The surface that the binder covered on its target, an archaeal DUF3795 domain-containing protein, ran from a helical stretch, where charged side chains lay among leucines and an isoleucine, onto neighbouring loops bearing prolines. The binder, a 68-residue minibinder, laid its first helix along this surface.

Target sequence: MDKTKLVARCGLWCGACRAYLLQKKDLFEEKGYKRGCNGCWIQNKNCAFLRKKCGRLGKKIDFCFECDEIPCAALEKLDDGYKKRYHVSLIGNLSRMKEIGLENWILEQEELYKCPECGGEICVHDFECFDCNLKHDPNLEKGENN

Starting binder sequence: SKEEKKKLIINYEVMIRILEFRIRWAARRLKRGNLSPEERREVIRKLREFIRELAEAQRQLAEVILSQ

Structure prediction before any mutation:
Amino acid sequence: MDKTKLVARCGLWCGACRAYLLQKKDLFEEKGYKRGCNGCWIQNKNCAFLRKKCGRLGKKIDFCFECDEIPCAALEKLDDGYKKRYHVSLIGNLSRMKEIGLENWILEQEELYKCPECGGEICVHDFECFDCNLKHDPNLEKGENN
Amino acid sequence: SKEEKKKLIINYEVMIRILEFRIRWAARRLKRGNLSPEERREVIRKLREFIRELAEAQRQLAEVILSQ
Repeated sequence: MDKTKLVARCGLWCGACRAYLLQKKDLFEEKGYKRGCNGCWIQNKNCAFLRKKCGRLGKKIDFCFECDEIPCAALEKLDDGYKKRYHVSLIGNLSRMKEIGLENWILEQEELYKCPECGGEICVHDFECFDCNLKHDPNLEKGENN
Repeated sequence: SKEEKKKLIINYEVMIRILEFRIRWAARRLKRGNLSPEERREVIRKLREFIRELAEAQRQLAEVILSQ
């Protein structure tokens, strides 16, 4: 699978997304969820940001970092929610992607979300490794989030 | 040449950040994991290698920044 398809248009790493990991690992029954996702580029119909807040993504531009109006009010609101709930800056991610390129950014994200107990995949939304169930938030460490 | 220097700086900065993540990962595994003695020795070996590679990458980045 082309991993660039797992880079969400708004700056999230889909490889750490709950819905993606549920689908990839077939964890619906174990985790009590009914809906999965194959990534932003394939299955973004349930994304309120794409559907309701932006007329440019998926039409004139592919990522928010391509937009001359970045950061727009809609993206700032989404970013504020992600920073508060998950300690992730979507706007920061978009800036980093633009600076270093998608391939390099993906490598950084894969190392960031690697479980320290088993080497598995951490879900950003649940602060939990979806391979061994370790509770871990890689983004809430002073100086260590670097 | 200016663009080549900028790209080289970016590549070293990414390498450094990835090594920093790997060092943090290895340190946490030593602290948290239920490692066999052999697994522990291998993680320690990797940690030392990552630290050495980080120092080398930082040195190389500095040389690129200071170069003509």

All structures and changes in binding were predicted by computation, and none was measured in the laboratory. Each step edited the baseline, meaning the best design up to that point. Residues numbered 96 and above belong to the target, and all others named here to the binder.

## Step 1: E13->N, R28->W, R29->M

All three edits lay on the first helix. E13 had no steady partner, R28 rested on target P116 and formed a salt bridge with E141, and R29 grazed P116 and E117. For predicted binding, the combination was strongly detrimental. The variant could not be placed reliably on the target. Losing two positive charges near acidic loops may have hurt, but no single edit could be blamed.

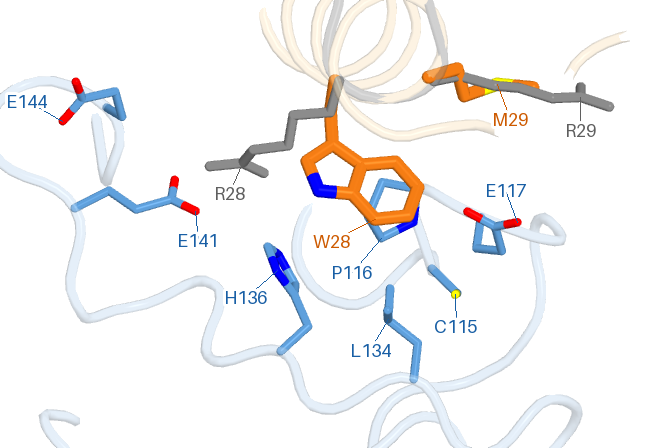
R28->W and R29->M overlaid on the baseline pose near target P116, E117 and E141, with old side chains gray, new ones orange and target residues blue. The close-ups each come from a single predicted structure, whose polar contacts are dashed; a bond that most other predictions lack is treated as absent in the text.

## Step 2: R32->K

R32, at the far end of the first helix, lay against target L134. The computed verdict on the lysine variant was an impaired binder. No dependable pose emerged, though the shorter lysine, lacking arginine's flat guanidinium group, may have covered the leucine less well.

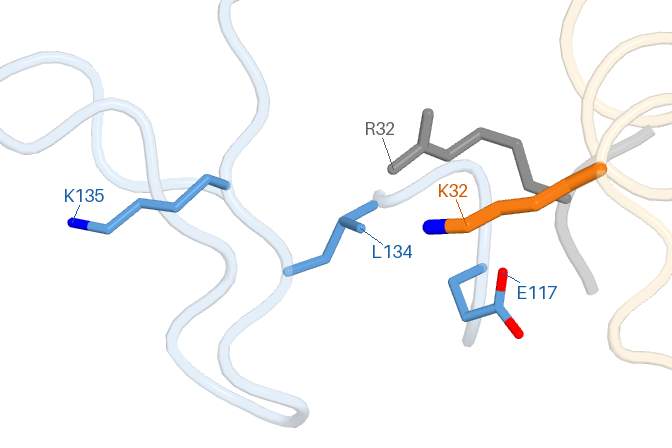
R32->K beside target E117, L134 and K135.

## Step 3: N11->W, R17->H, R24->M

N11 brushed target N104, R17 formed a salt bridge with E108 close to the like-charged R96, and R24 paired with E141. In this variant, the modelled hold on the target was much weaker. Its placement was uncertain. Two lost charge pairs offered one explanation, and the added bulk of tryptophan another.

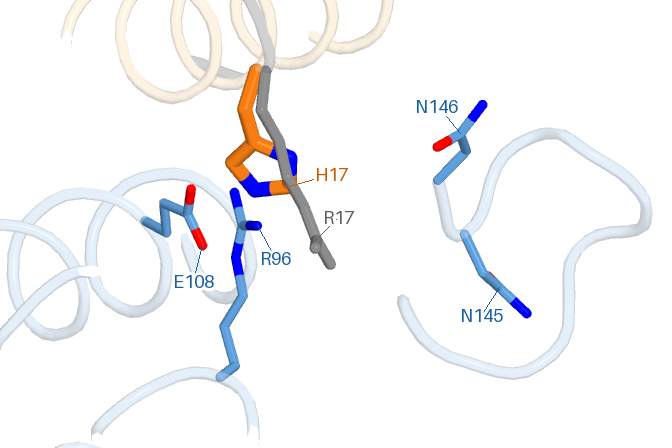
R17->H overlaid on the baseline pose near target R96 and E108.

## Step 4: I18->N, F21->N, N34->H

In mid-helix, I18 and F21 both lay against target E108 and E111, with I18 also reaching L107 and F21 reaching L112. N34, in a binder loop, skimmed E117. The variant was expected to bind far less avidly than the baseline. It found no convincing pose, plausibly because small polar amides replaced the hydrophobic cover over the two leucines.

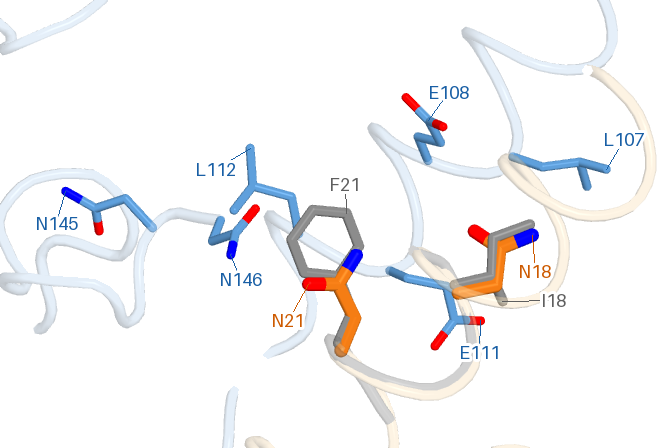
I18->N and F21->N overlaid on the baseline pose near target L107, E108, E111 and L112.

## Step 5: V14->I, R17->N, R32->T

V14 sat among target I100, N104 and E108, while R17 paired with E108 and R32 touched L134. As far as predicted binding went, these edits were very detrimental. The new contacts could not be established. Crowding at position 14 or the lost reach of either arginine could have been responsible.

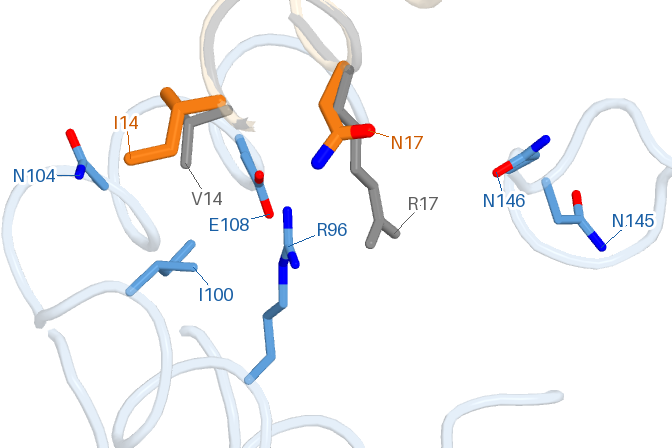
V14->I and R17->N overlaid on the baseline pose near target I100, N104 and E108.

## Step 6: I18->R

This edit changed only I18, the neighbour of target L107, E108 and E111. The prediction was for an impaired binder. No reliable pose showed the arginine pairing with either glutamate, and the result suggested that nonpolar contact mattered more here than complementary charge.

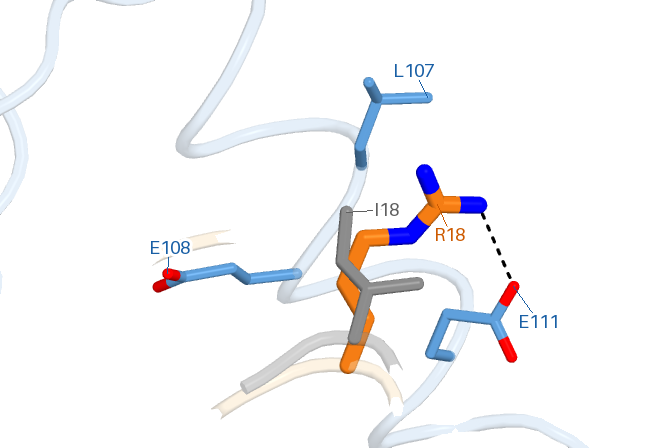
I18->R beside target L107, E108 and E111.

## Step 7: R17->E, R22->K, W25->Y

R17 and R22 formed salt bridges with target E108 and E111, respectively. W25 leaned on K114 and P116 and hydrogen-bonded to the backbone of C115. The variant's computed hold was far weaker. With no trustworthy pose, repulsion between the new E17 and target E108 was a reasonable suspect, but not an isolated cause. The starting design remained the baseline.

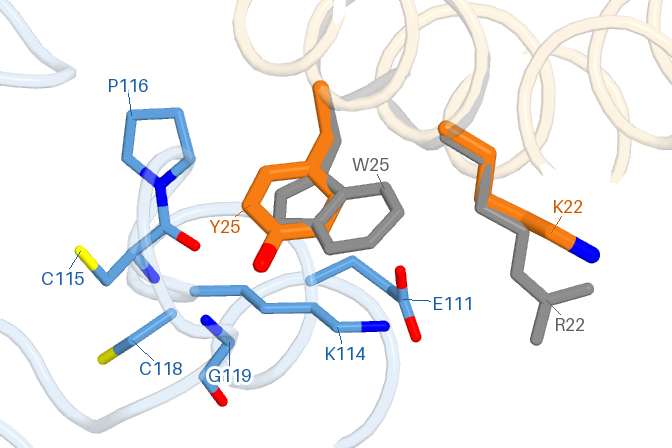
R22->K and W25->Y overlaid on the baseline pose near target E111, K114, C115 and P116.

## Step 8: W25->H

W25, lying along the target loop from K114 to P116, was now edited alone. The histidine variant was predicted to bind more avidly, and it became the baseline. H25 kept the contact with P116 and hydrogen-bonded to the backbone of E111 and L112. Its small polar ring probably suited the backbone groups exposed at the end of the target helix. Elsewhere, R24 and R28 gained hydrogen bonds to the target backbone at P138 and D137, respectively, and R29 gained a salt bridge with E117.

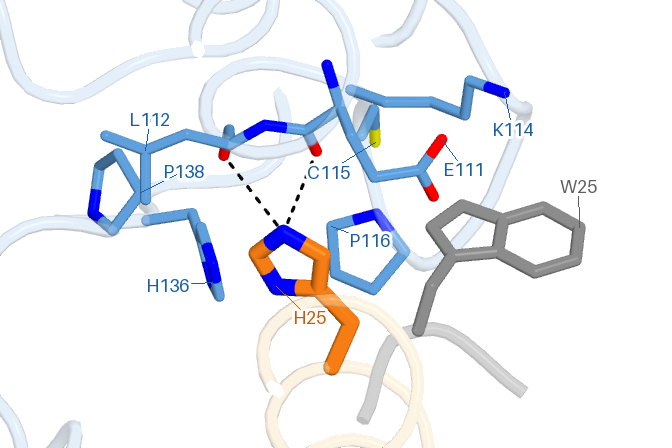
W25->H beside target E111, L112, K114 and P116.

## Step 9: R28->W

In the new baseline, R28 lay against target H136 and G143 and hydrogen-bonded to the backbone of D137 and G143. For modelled binding, the edit was highly beneficial, and it was carried forward. W28 settled against P116, L134 and H136, a largely nonpolar patch that appeared to suit a broad aromatic ring. N34 gained a hydrogen bond to E117, while R29 lost its contact and salt bridge there. The same edit had been part of step 1, where its companions, or the presence of W25, may have masked its value.

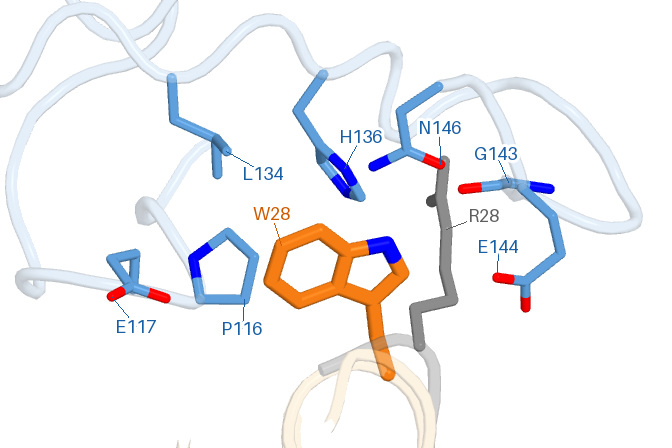
R28->W beside target P116, L134 and H136.

## Step 10: R17->T

R17 rested on target E108, close to the positive charge of R96. The predicted verdict was a severely impaired binder. No pose could be trusted. Threonine removed the like-charge pairing, but was probably too short to reach E108, and its branched side chain is also less favorable in a helix.

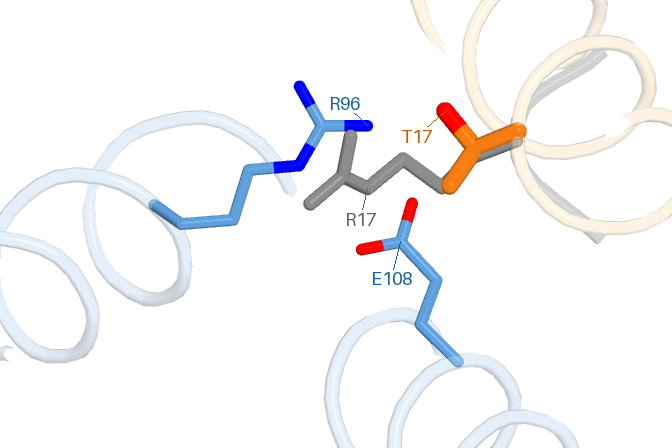
R17->T overlaid on the baseline pose near target R96 and E108.

## Step 11: V14->S

V14 nestled among target I100, N104 and E108. With serine there, the binder's expected hold was much weaker. The complex was left undefined, and the likely cost was the loss of valine's methyl groups against I100.

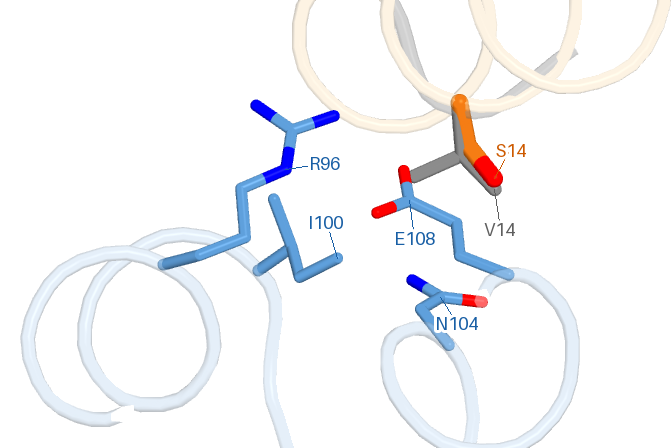
V14->S overlaid on the baseline pose near target I100, N104 and E108.

## Step 12: I18->L

I18, still touching target L107, E108 and E111, was exchanged for its isomer. The variant was computed to bind far less avidly than the baseline. There were no reliable contacts to explain so large a change. Since leucine preserved size and hydrophobicity, the site seemed sensitive to where the side chain branched.

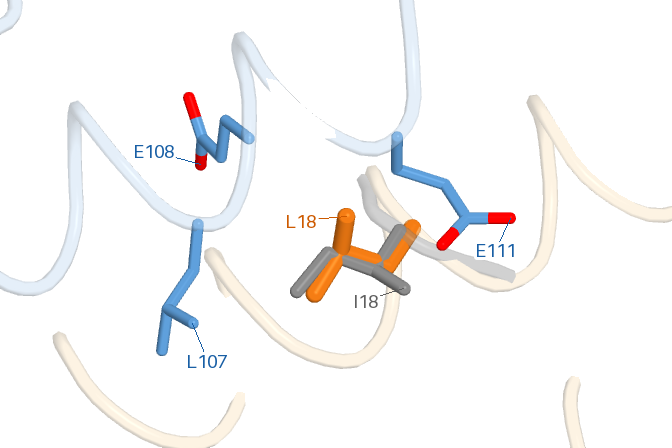
I18->L overlaid on the baseline pose near target L107, E108 and E111.

## Step 13: I10->E, R29->D, R32->E

I10 touched target I100, R29 lay on P116 and hydrogen-bonded to its backbone, and R32 now formed a salt bridge with E117. In terms of predicted binding, the set was heavily detrimental. No clear pose remained. Three new carboxylates probably suited this glutamate-rich surface poorly, although their separate effects were unknown.

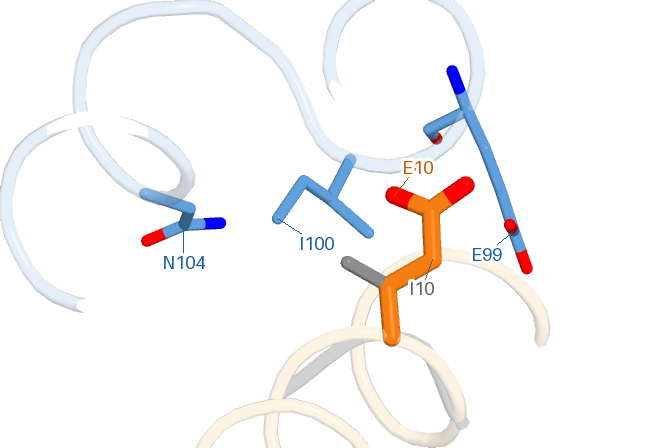
I10->E overlaid on the baseline pose near target E99, I100 and N104.

## Step 14: H25->F

H25 touched target P116 and hydrogen-bonded to the backbone of E111. The modelling returned a verdict of impaired binding. F25 made contact with L112 and P116, but its ring could not form the hydrogen bond. Together with step 8, this suggested that the site preferred a ring both compact and polar.

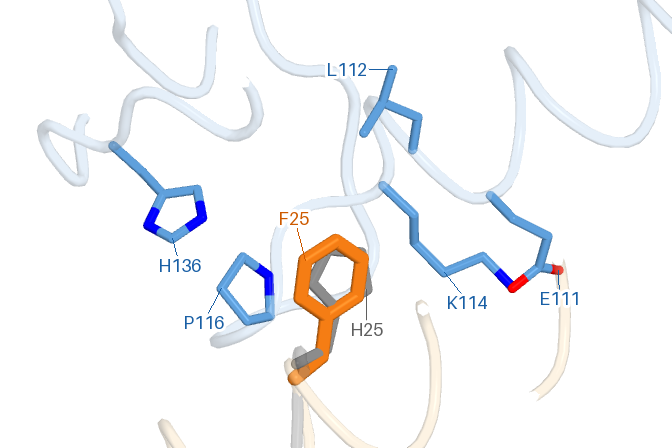
H25->F beside target E111, L112 and P116.

## Step 15: F21->I

F21 spread across target E108, E111 and L112. In the isoleucine variant, the predicted hold was essentially unchanged, and the baseline kept F21. I21 gave up E108 but still met E111 and L112, so an aromatic ring seemed dispensable when another hydrophobic group took its place.

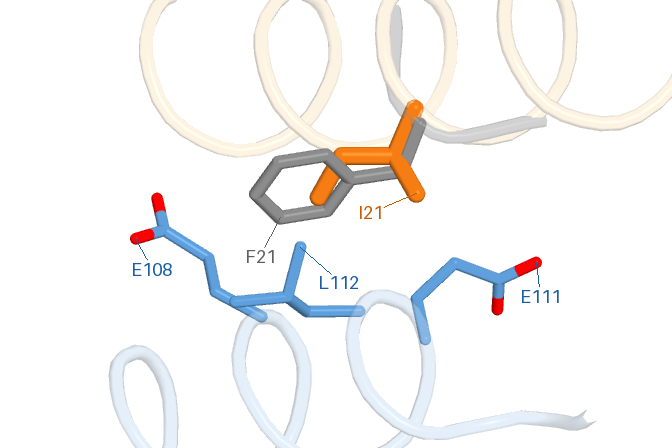
F21->I beside target E108, E111 and L112.

## Step 16: V14->N

This edit put an amide where V14 met target I100, N104 and E108. The variant was expected to bind much less avidly than the baseline. It could not be positioned with confidence. Asparagine was closer to valine in size than serine had been, which pointed to a need for nonpolar character as well as volume.

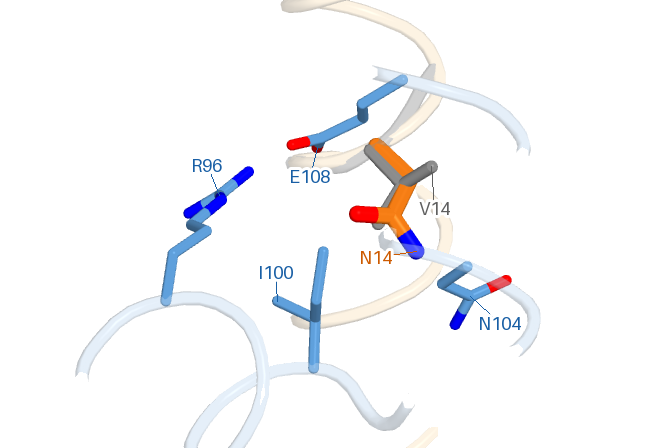
V14->N overlaid on the baseline pose near target I100, N104 and E108.

## Step 17: I10->M, I18->V, R24->K

I10 lay on target I100 and I18 on L107, E108 and E111, while R24 by now only grazed L112 and P138. As far as computed binding went, the edits were sharply detrimental. No credible pose resulted. A need for closely fitting isoleucines would agree with step 12, but the three effects could not be separated.

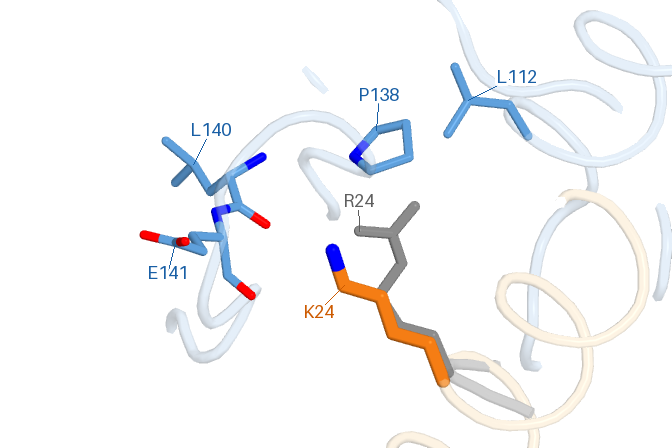
R24->K overlaid on the baseline pose near target L112, P138 and E141.

## Step 18: W28->S

W28 covered target P116, L134 and H136. The serine variant was predicted to be an impaired binder. S28 scarcely reached P116, and N34 lost its hydrogen bond to E117. R32 came into contact with L134, apparently without making up for the missing ring. This supported the inference that the loop patch rewarded broad coverage.

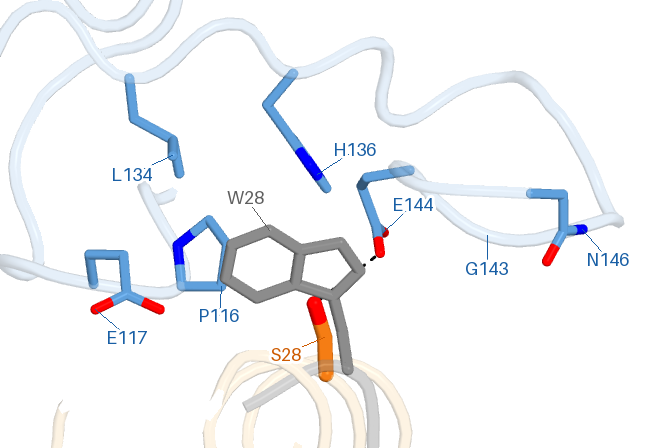
W28->S beside target P116, L134 and H136.

## Step 19: F21->I, R24->M, L66->A

F21 touched target E108, E111 and L112, R24 skimmed L112 and P138, and L66, on the second helix, had no lasting contact with the target. The variant's modelled hold was stronger, and all three edits were kept. I21 again met E111 and L112, M24 only brushed E141 and K142, and A66 made no steady contact. R17 no longer sat close to target R96, which may have eased repulsion. F21->I alone had been neutral, so the gain presumably involved the other edits or the combination, but the contacts did not clearly explain it.

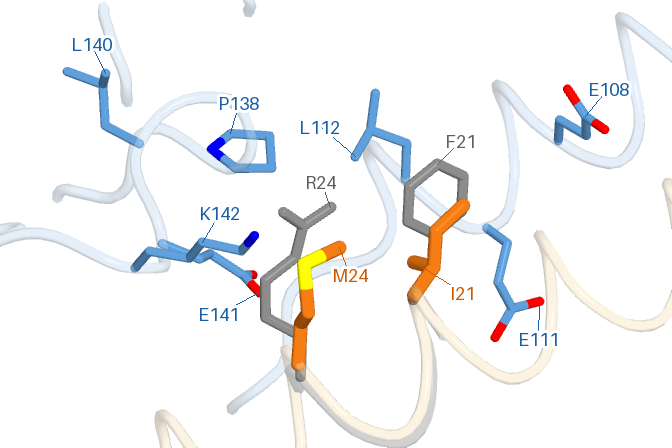
F21->I and R24->M beside target E111, L112, E141 and K142.

## The resulting design

The best design was that of step 19. It carried F21->I, R24->M, W25->H, R28->W and L66->A, and was predicted to bind far better than the start, with a confidently modelled interface.

Final binder sequence: SKEEKKKLIINYEVMIRILEIRIMHAAWRLKRGNLSPEERREVIRKLREFIRELAEAQRQLAEVIASQ

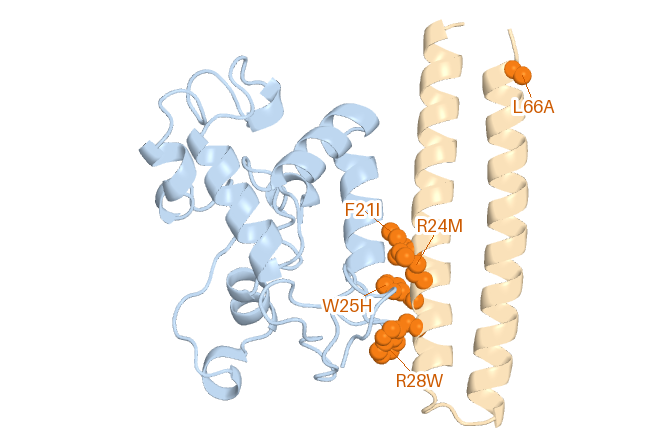
The whole final complex, with the target pale blue, the binder pale orange and the side chains that differ from the start as orange spheres.

Against the target's helical stretch, the predictions favored a closely fitted hydrophobic ridge, with binder I10 and V14 on I100, I18 on L107, and isoleucine or phenylalanine at position 21 on L112. Arginines flanked the interface, R17 lying on E108, R22 pairing with E111, R29 bonding to the backbone of P116 and R32 pairing with E117. Toward the loops, the predictions favored two different rings: a compact histidine at position 25, which in the final design hydrogen-bonded to E141 and to the backbone of E111, L112 and K114, and a broad tryptophan at position 28 over P116, L134 and H136.

The changes to avoid, by the same predictions, were polar residues at position 14, a short side chain at 17, a ring unable to hydrogen-bond at 25, a small residue at 28 and, less certainly, added acidic groups facing the target's glutamates. Position 18 was best left as isoleucine, since even leucine was expected to weaken binding greatly.